Target: plasmid stabilization system protein from Planctomycetota (possibly a single domain).

Target sequence: MKYTVVWSPTAEAKLAELWLESNDRADLTVAADRIDELLRRDAANVGESRSTVSRILIEPPLAILFDTSSDDRLATVWAVWRWTQEPH

Starting nanobody, numbered sequentially along the chain: QVQLQESGGGLVQAGDSLRLSCAASGRTDNIIGMGWFRQAPGKEREFVAGIPWINGYTHYADFVKGRFTISRDNVKNTVYLQMNSLKPEDTAVYYCAALDLDYDSGGPTLKEYWGQGTQVTVSS

In silico complex, binder last:
């Protein structure tokens, strides 16, 4: 495992909210697991850069805002929201 | 592991109230939210009410229409569902659920835990 993944308290609360209200909870769980897998493996290179330090990763039905520290081998999820394919 | 125990179900008449309780025990440190779901015979399980643990904002399904209130007791790790103005269509098994973000396996794993359910029956 190359990166340790953590979720900020704000992102955790939003994830719980999305899951509780979701009609597609199984899809949400799969997306969250996929996000963790991608970040643990190669956080610095997954998703799209949004600034010098922040990135967005889209794994429908979720999207996250995160950053990385290569010195600490740490990826931190700062925000999560529902991503829908329509409308994009 | 998280274990959930519901209580408070029963048989009541339309217009009556019931209060459901769900006590969480075990390793509760990583719970990020709890809520209530219900399943009537022949129907899919549906969301009723929930609380994300950190911010405490309550969330309700549209059919609740202000009749139900979810609350929590952080000292007892317990959530409650106050159900007022009960209707026959509220008849279902009510399940407590907890969402856990478990870091023990080297990274966050999303796990869900369910109680065994408590029957609520509302006669007309």

All structures and effects were computed from predicted complexes, and none was measured.

## Step 1

Substituting p.Gly35Val/p.Gly107Ala in the binder greatly loosened its predicted hold on the target. In the starting design, the first template, CDR1 Gly35 had grazed target Leu20, and CDR3 Gly107 had lain near target Asp36 and Arg40. The variant could not be placed reliably. Either new side chain may have crowded a close approach or restricted the backbone.

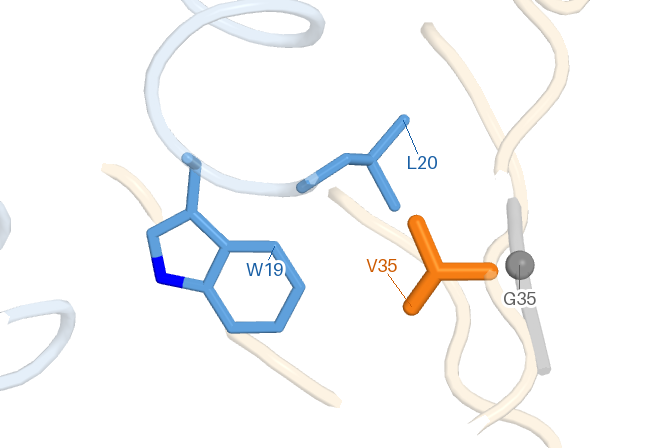
Close-up of p.Gly35Val, laid onto the template's pose, by target Trp19 and Leu20, with the old side chain gray, the new orange and target residues blue. The close-ups each come from a single predicted structure, whose polar contacts are dashed; the text follows the consensus of the predictions, so the two can differ.

## Step 2

The p.Leu99Trp/p.Gly107Pro variant was predicted to bind much less strongly than the template. CDR3 Leu99 had rested against Ala16 and Trp19 of a target helix, and the variant had no dependable binding mode. An indole may have fitted poorly there, while proline would have constrained the loop at binder position 107.

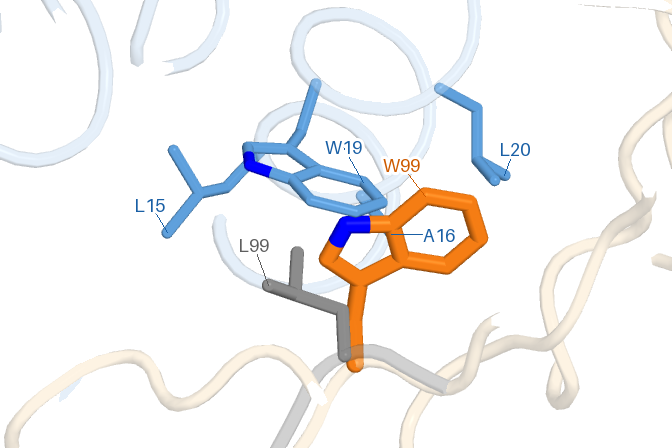
Close-up of p.Leu99Trp, laid onto the template's pose, with target Leu15, Ala16, Trp19 and Leu20.

## Step 3

The p.Leu99Phe/p.Gly107Pro substitutions sharply reduced predicted affinity. A smaller aromatic ring facing target Ala16 and Trp19 did not restore a credible complex. Because this variant also carried binder Pro107, it could not show whether the ring itself was harmful.

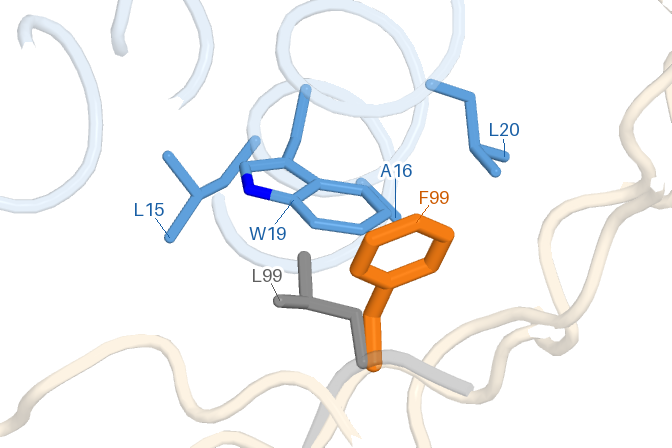
Close-up of p.Leu99Phe, laid onto the template's pose, with target Leu15, Ala16, Trp19 and Leu20.

## Step 4

Under p.Ile32Val/p.Ala97Tyr, modelled affinity fell steeply. CDR1 Ile32 had covered target Glu12, Leu15 and Ala16, and CDR3 Ala97 had adjoined target Trp19. No reliable arrangement emerged. Valine removed only one carbon, whereas tyrosine put a whole ring where a methyl group had sufficed, making crowding a plausible but untested cause.

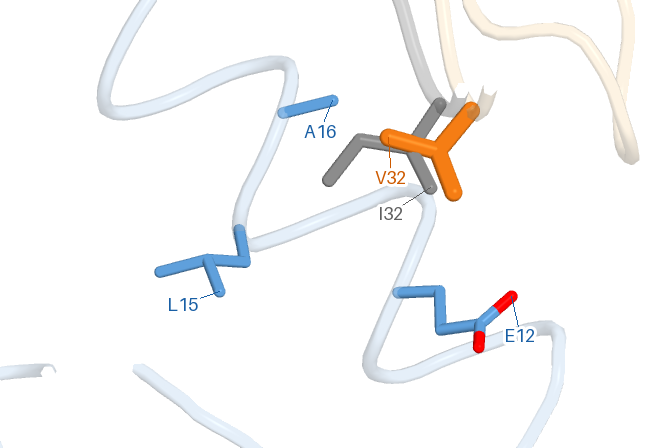
Close-up of p.Ile32Val with target Glu12, Leu15 and Ala16.

## Step 5

The p.Pro52Tyr/p.Leu99Val/p.Leu101Phe/p.Tyr103Trp variant was expected to bind far less avidly than the template. CDR2 Pro52 had lain on target Ala13 and Glu17. In CDR3, Leu99 had met the target helix, Leu101 had contacted target Trp7 and Glu12, and Tyr103 had rested on target Val6 while hydrogen-bonding to the Trp7 backbone. With all these sites reshaped, the variant's position was uncertain and no single cause could be assigned.

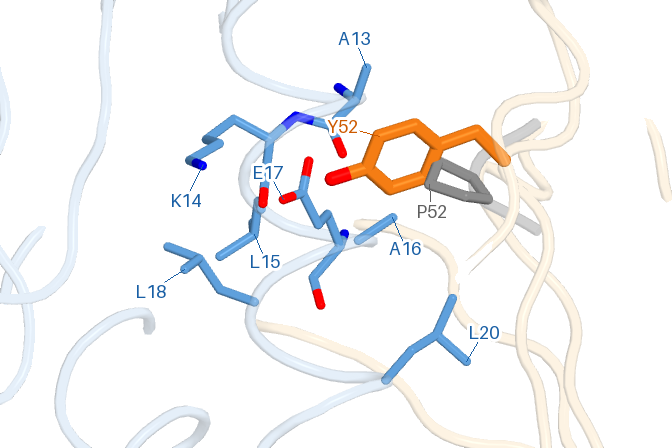
Close-up of p.Pro52Tyr, laid onto the template's pose, with target residues including Ala13, Ala16 and Glu17.

## Step 6

In the predictions, p.Ile32Arg/p.Pro52Tyr left affinity much lower. Both binder positions had presented compact, nonpolar groups to the target helix between Glu12 and Glu17. Arginine might in principle have paired with a glutamate, but no convincing complex formed. The two long side chains may have kept the CDRs from settling on the helix.

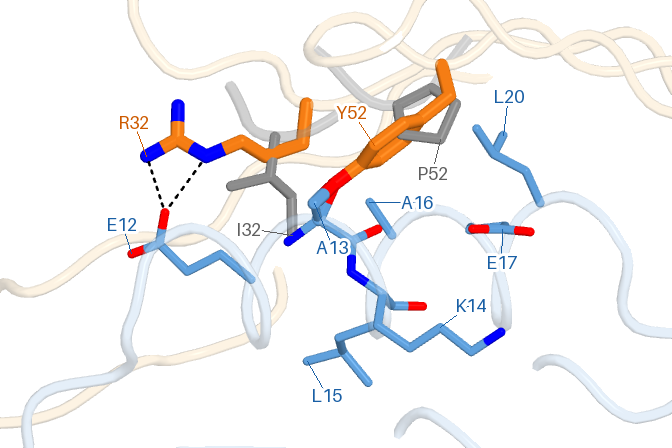
Close-up of p.Ile32Arg/p.Pro52Tyr with target residues including Glu12, Ala13, Ala16 and Glu17.

## Step 7

With p.Ile51Met/p.Pro52Asn/p.His59Gly/p.Leu99Ile, the modelled hold became far looser, and the binder's placement was unresolved. CDR2 Ile51 had only brushed target Leu20, but CDR2 His59 had contacted target Glu17 and Glu21 and hydrogen-bonded to the latter. Glycine removed that hydrogen-bonding side chain. The polar Asn52 and β-branched Ile99 also altered binder surfaces that had fitted the helix, so several losses may have combined.

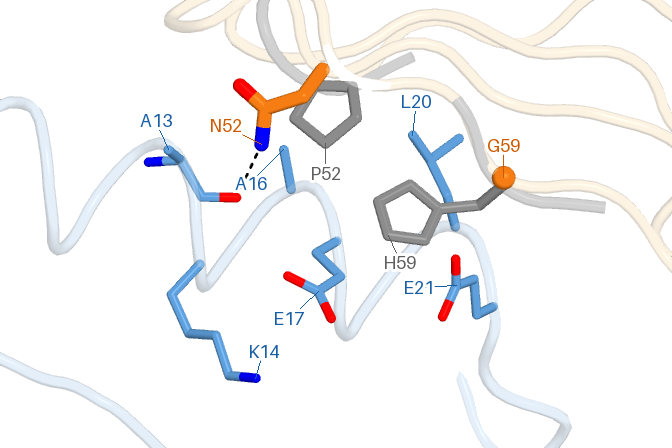
Close-up of p.Pro52Asn/p.His59Gly with target residues including Ala13, Glu17 and Glu21.

## Step 8

The p.Pro52Gly/p.Ser105Phe variant appeared in the models to bind less strongly than the template. Binder Gly52 gave up proline's contacts with target Ala13 and Glu17 and merely skimmed Leu20. In CDR3, Phe105 hydrogen-bonded through its backbone to target Arg40, which Ser105 had hardly reached.

The neighboring contacts were rearranged. Binder His59 lost its contact with target Glu17 and its hydrogen bond to Glu21, and framework Phe47 also left Glu21. Instead, binder Asn55 hydrogen-bonded to Glu17, while binder Tyr57 lay against Glu17 and bonded to Glu21. These replacements apparently did not compensate, suggesting that a side chain at position 52 helped seat CDR2.

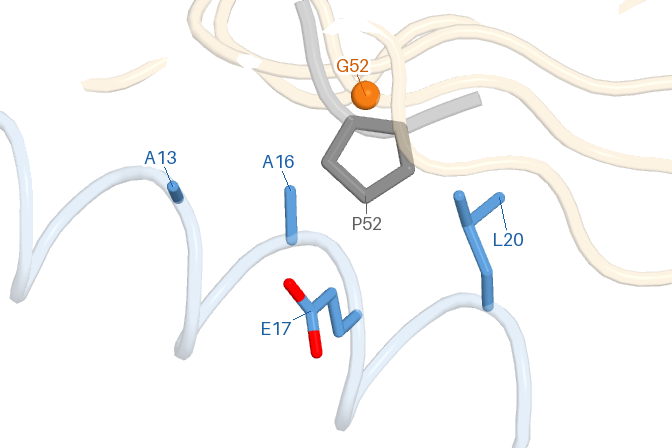
Close-up of p.Pro52Gly with target Ala13, Ala16, Glu17 and Leu20.

## Step 9

The p.Met34Leu/p.Leu99Phe/p.Tyr103His/p.Pro108Val substitutions greatly reduced computed affinity and gave no trustworthy complex. CDR1 Met34 had been marginal to target Leu20, whereas CDR3 Pro108 had nestled against target Val5, Trp7 and Asp36. Histidine shortened the binder side chain that had reached the Trp7 backbone, and phenylalanine again replaced the leucine beside target Trp19. Any of these could have contributed.

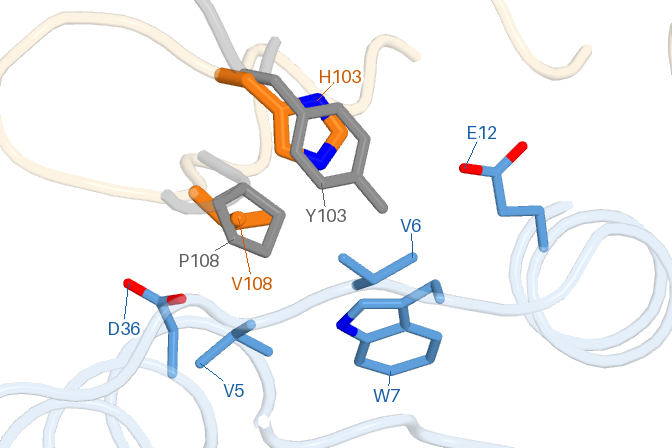
Close-up of p.Tyr103His/p.Pro108Val with target Val5, Val6, Trp7, Glu12 and Asp36.

## Step 10

Under p.Pro52Phe/p.Glu112Ser, predicted affinity dropped markedly, with no well-defined docking position. CDR3 Glu112 had leaned on target Trp19, and serine offered less nonpolar surface to that ring. Phenylalanine, like tyrosine before it, may have been too large for the space over target Ala13 and Glu17.

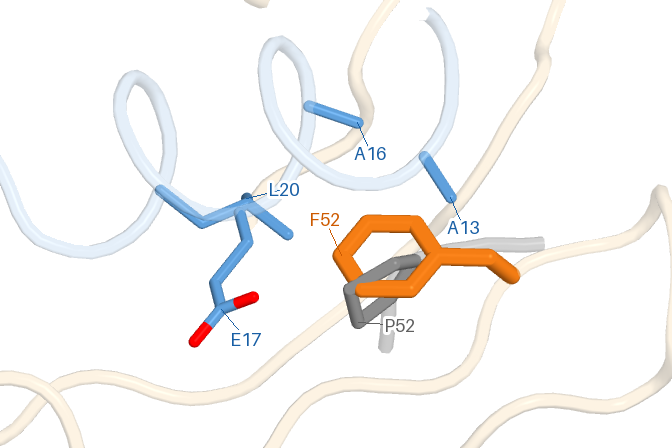
Close-up of p.Pro52Phe with target Ala13, Ala16, Glu17 and Leu20.

## Step 11

The p.Gly33Leu/p.Pro52Phe variant was predicted to bind much less avidly than the template. CDR1 Gly33 had just reached target Ala16, so both substitutions added bulk over the same stretch of helix. The absence of a reliable complex was consistent with limited room there, although neither substitution was tested alone.

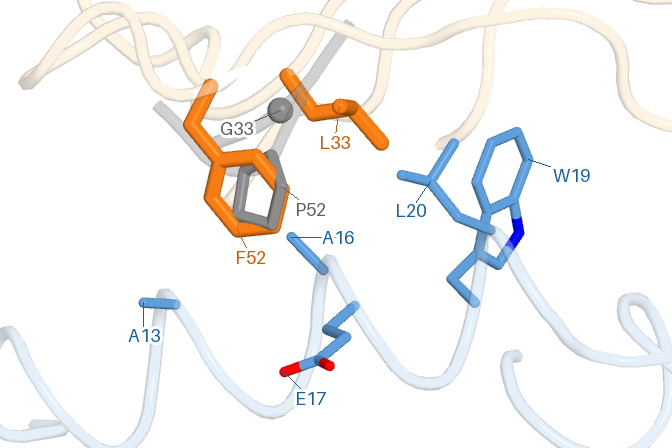
Close-up of p.Gly33Leu/p.Pro52Phe with target residues including Ala13, Ala16 and Glu17.

## Step 12

Modelling indicated that p.Leu101Pro/p.Glu112Asp left affinity far lower, and the variant found no dependable placement. Proline would have withdrawn the leucine's contact with target Trp7 and Glu12 and could have bent CDR3. Aspartate kept the charge at binder position 112 but removed a methylene group that may have served the contact with target Trp19.

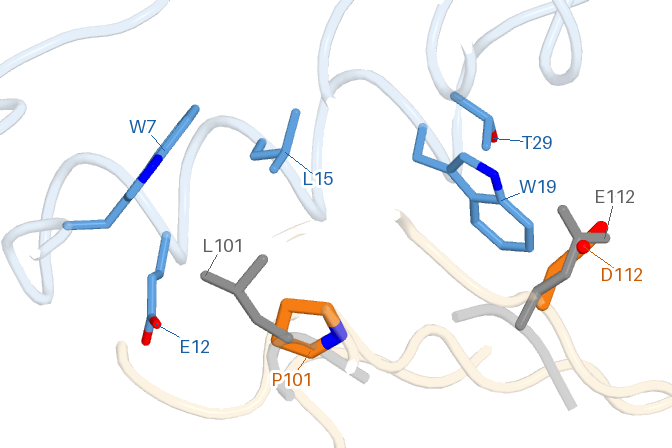
Close-up of p.Leu101Pro/p.Glu112Asp with target residues including Trp7, Glu12 and Trp19.

## Step 13

Introducing p.Gly33Arg/p.Gly50Asn/p.Pro52Trp/p.Gly107Phe loosened the predicted hold severely. Binder Gly33, Gly50 (CDR2) and Gly107 had made only glancing contacts, with target Ala16, Leu20 and the Asp36/Arg40 pair, respectively. Every substitution added volume, and no credible complex remained. Light contact at a glycine therefore did not necessarily signal room for a large side chain.

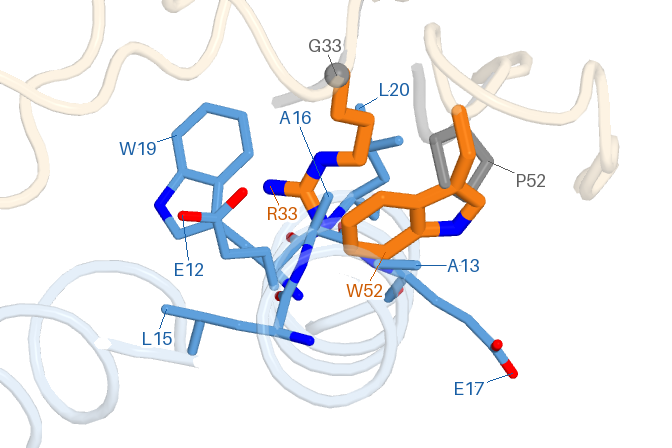
Close-up of p.Gly33Arg/p.Pro52Trp, laid onto the template's pose, with target residues including Ala13, Ala16, Glu17 and Leu20.

## Step 14

The p.Pro52Val/p.Ser105Pro variant was predicted to bind more strongly than the template, which it replaced. Binder Val52 kept the contacts with target Ala13 and Glu17 and added Ala16. A compact aliphatic group plausibly filled this shallow site better than glycine, asparagine or an aromatic ring, though Pro105, which made no persistent target contact, could have helped by shaping CDR3.

The backbone of CDR3 Leu110 gained a hydrogen bond to target Asp33. The gain in predicted affinity came despite binder Phe47, Leu99 and Pro108 losing contact with target Glu21, Ala16 and Trp7, respectively.

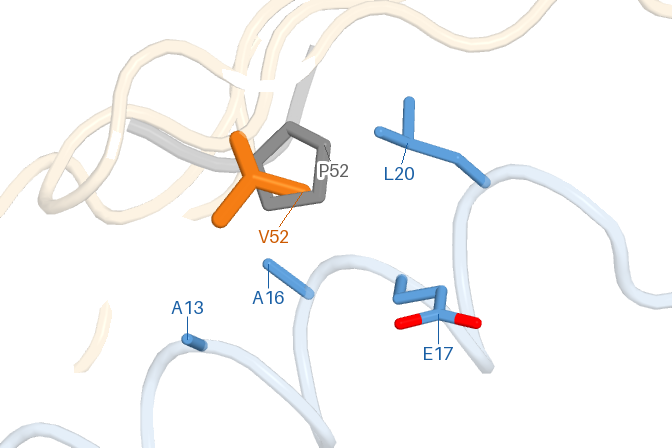
Close-up of p.Pro52Val with target Ala13, Ala16, Glu17 and Leu20.

## Step 15

The p.Gly50Tyr/p.Tyr103Leu substitutions drastically reduced predicted affinity for the target, and the new template was retained. Tyrosine introduced a ring where binder Gly50 had skirted target Leu20, while the leucine side chain could not reproduce the hydrogen bond from binder Tyr103 to the target Trp7 backbone. Either could explain why the variant could not be positioned with confidence.

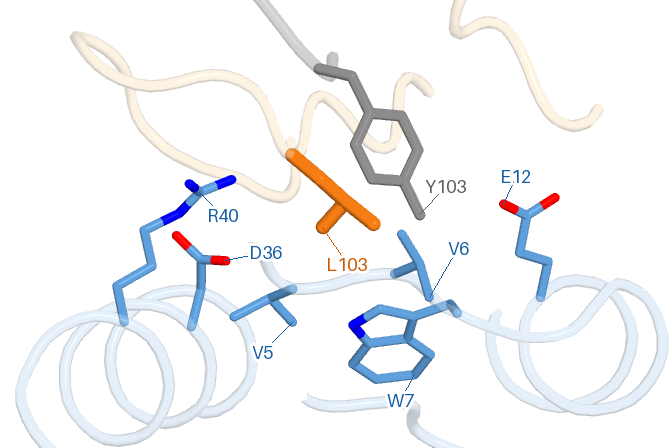
Close-up of p.Tyr103Leu with target residues including Val6, Trp7 and Glu12.

## Step 16

Under p.Gly33Ala/p.Gly106Thr/p.Pro108Ala/p.Glu112Pro, computed affinity rose, and the variant became the template. Binder Ala33 reached target Leu20, suggesting room for a methyl group where leucine and arginine had accompanied large losses. CDR3 Gly106 had only grazed target Arg40, whereas Thr106 hydrogen-bonded to it and formed a main-chain hydrogen bond with the target strand at Val5.

Binder Ala108 exchanged proline's packing against target Val5 and Asp36 for a backbone hydrogen bond to Asp36, perhaps using the amide hydrogen that proline lacks. Binder Pro112 stayed against target Trp19 but gave up the hydrogen bonds that Glu112 had made to Trp19 and Thr29 in the preceding template. Nonpolar contact thus seemed sufficient there, although no substitution could be credited individually.

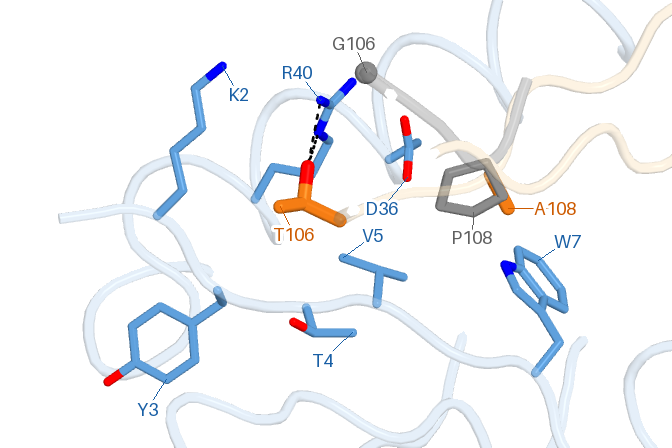
Close-up of p.Gly106Thr/p.Pro108Ala with target residues including Val5, Asp36 and Arg40.

## Step 17

The p.Ile32Leu/p.Leu99Glu/p.Tyr103Val/p.Asp104Ser variant was expected to bind far less avidly than the template, and yielded no reliable complex. Leucine reshaped the binder's contact with target Glu12 and Ala16, and glutamate placed a charge beside target Trp19. Valine removed the hydroxyl available to the target Trp7 backbone, while serine eliminated a salt bridge between CDR3 Asp104 and target Arg40. The loss was probably cumulative.

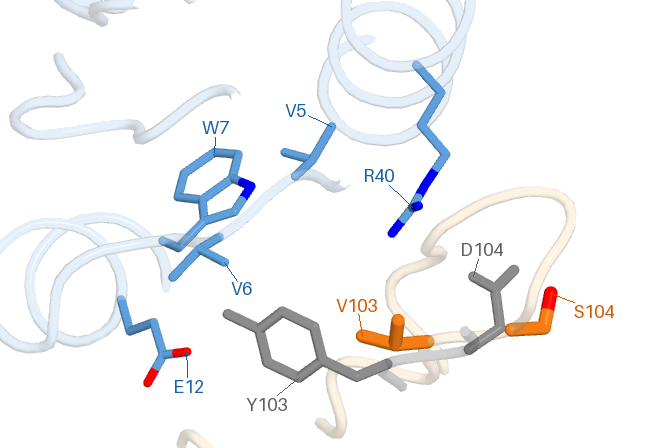
Close-up of p.Tyr103Val/p.Asp104Ser with target residues including Val6, Trp7 and Arg40.

## Step 18

The models suggested that p.Pro105Gly/p.Thr106Gly left affinity higher, and both substitutions were kept. Binder Pro105 had scarcely reached target Thr4, whereas Gly105 hydrogen-bonded through its backbone to target Arg40. Restored Gly106 lost threonine's bond to Arg40 but preserved the main-chain bond with target Val5, which therefore did not require threonine. Binder Leu110 lost its bond to target Asp33. A more flexible loop may have presented its backbone better, but the contacts alone did not explain the gain.

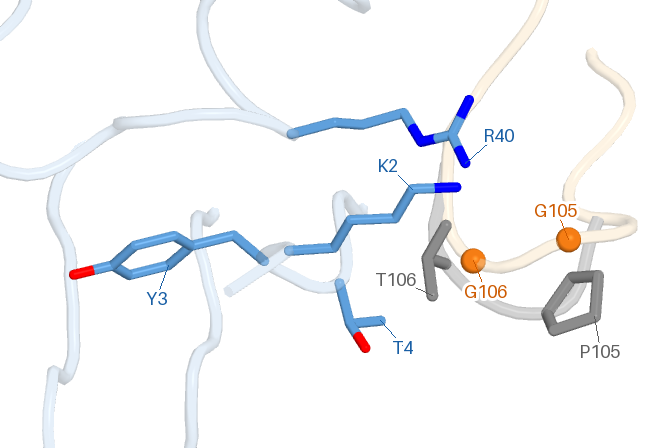
Close-up of p.Pro105Gly/p.Thr106Gly with target Lys2, Tyr3, Thr4 and Arg40.

## Final design and target preferences

The step 18 variant was the best overall, with a confidently modelled interface and much stronger predicted binding than the starting design. Its net changes were p.Gly33Ala/p.Pro52Val/p.Ser105Gly/p.Pro108Ala/p.Glu112Pro.

Final sequence: QVQLQESGGGLVQAGDSLRLSCAASGRTDNIIAMGWFRQAPGKEREFVAGIVWINGYTHYADFVKGRFTISRDNVKNTVYLQMNSLKPEDTAVYYCAALDLDYDGGGATLKPYWGQGTQVTVSS

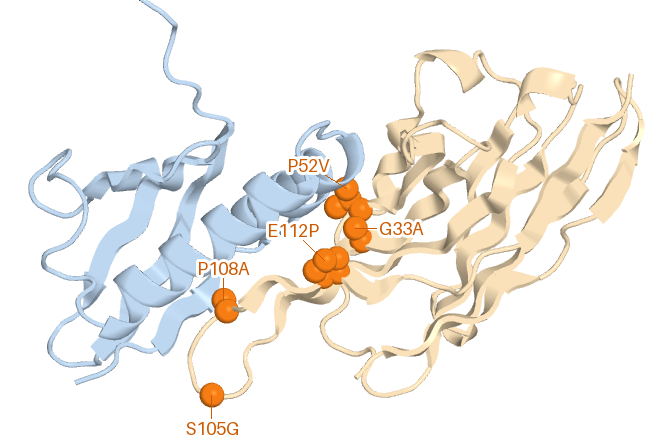
The whole final complex, with the target pale blue, the binder pale orange and side chains differing from the start as orange spheres.

Along the target helix from Pro9 to Glu21, the predictions favored close nonpolar contact from binder Ile32, Ala33, Val52 and Ile54, with His59 hydrogen-bonding to target Glu21. Target Trp19 was surrounded by binder Phe37, Leu99, Pro112 and Trp114, while binder Phe47 met target Leu20 and binder Leu110 met target Leu15 and Ala32.

At the target strand, they favored binder Leu101 against Trp7 and binder Tyr103 against Val6, the tyrosine also hydrogen-bonding to Glu12 and the Trp7 backbone. Small residues suited binder positions 105 to 108, whose backbone bonded to target Arg40, Val5 and Asp36.

The predictions disfavored aromatic residues or glycine at binder position 52, anything tried beyond alanine at 33, and replacement of Gly35, Gly50 or Gly107. Every variant that altered binder Ile32, Leu99, Leu101 or Tyr103 also fared much worse. Because substitutions always came in combination, these preferences remained inferences.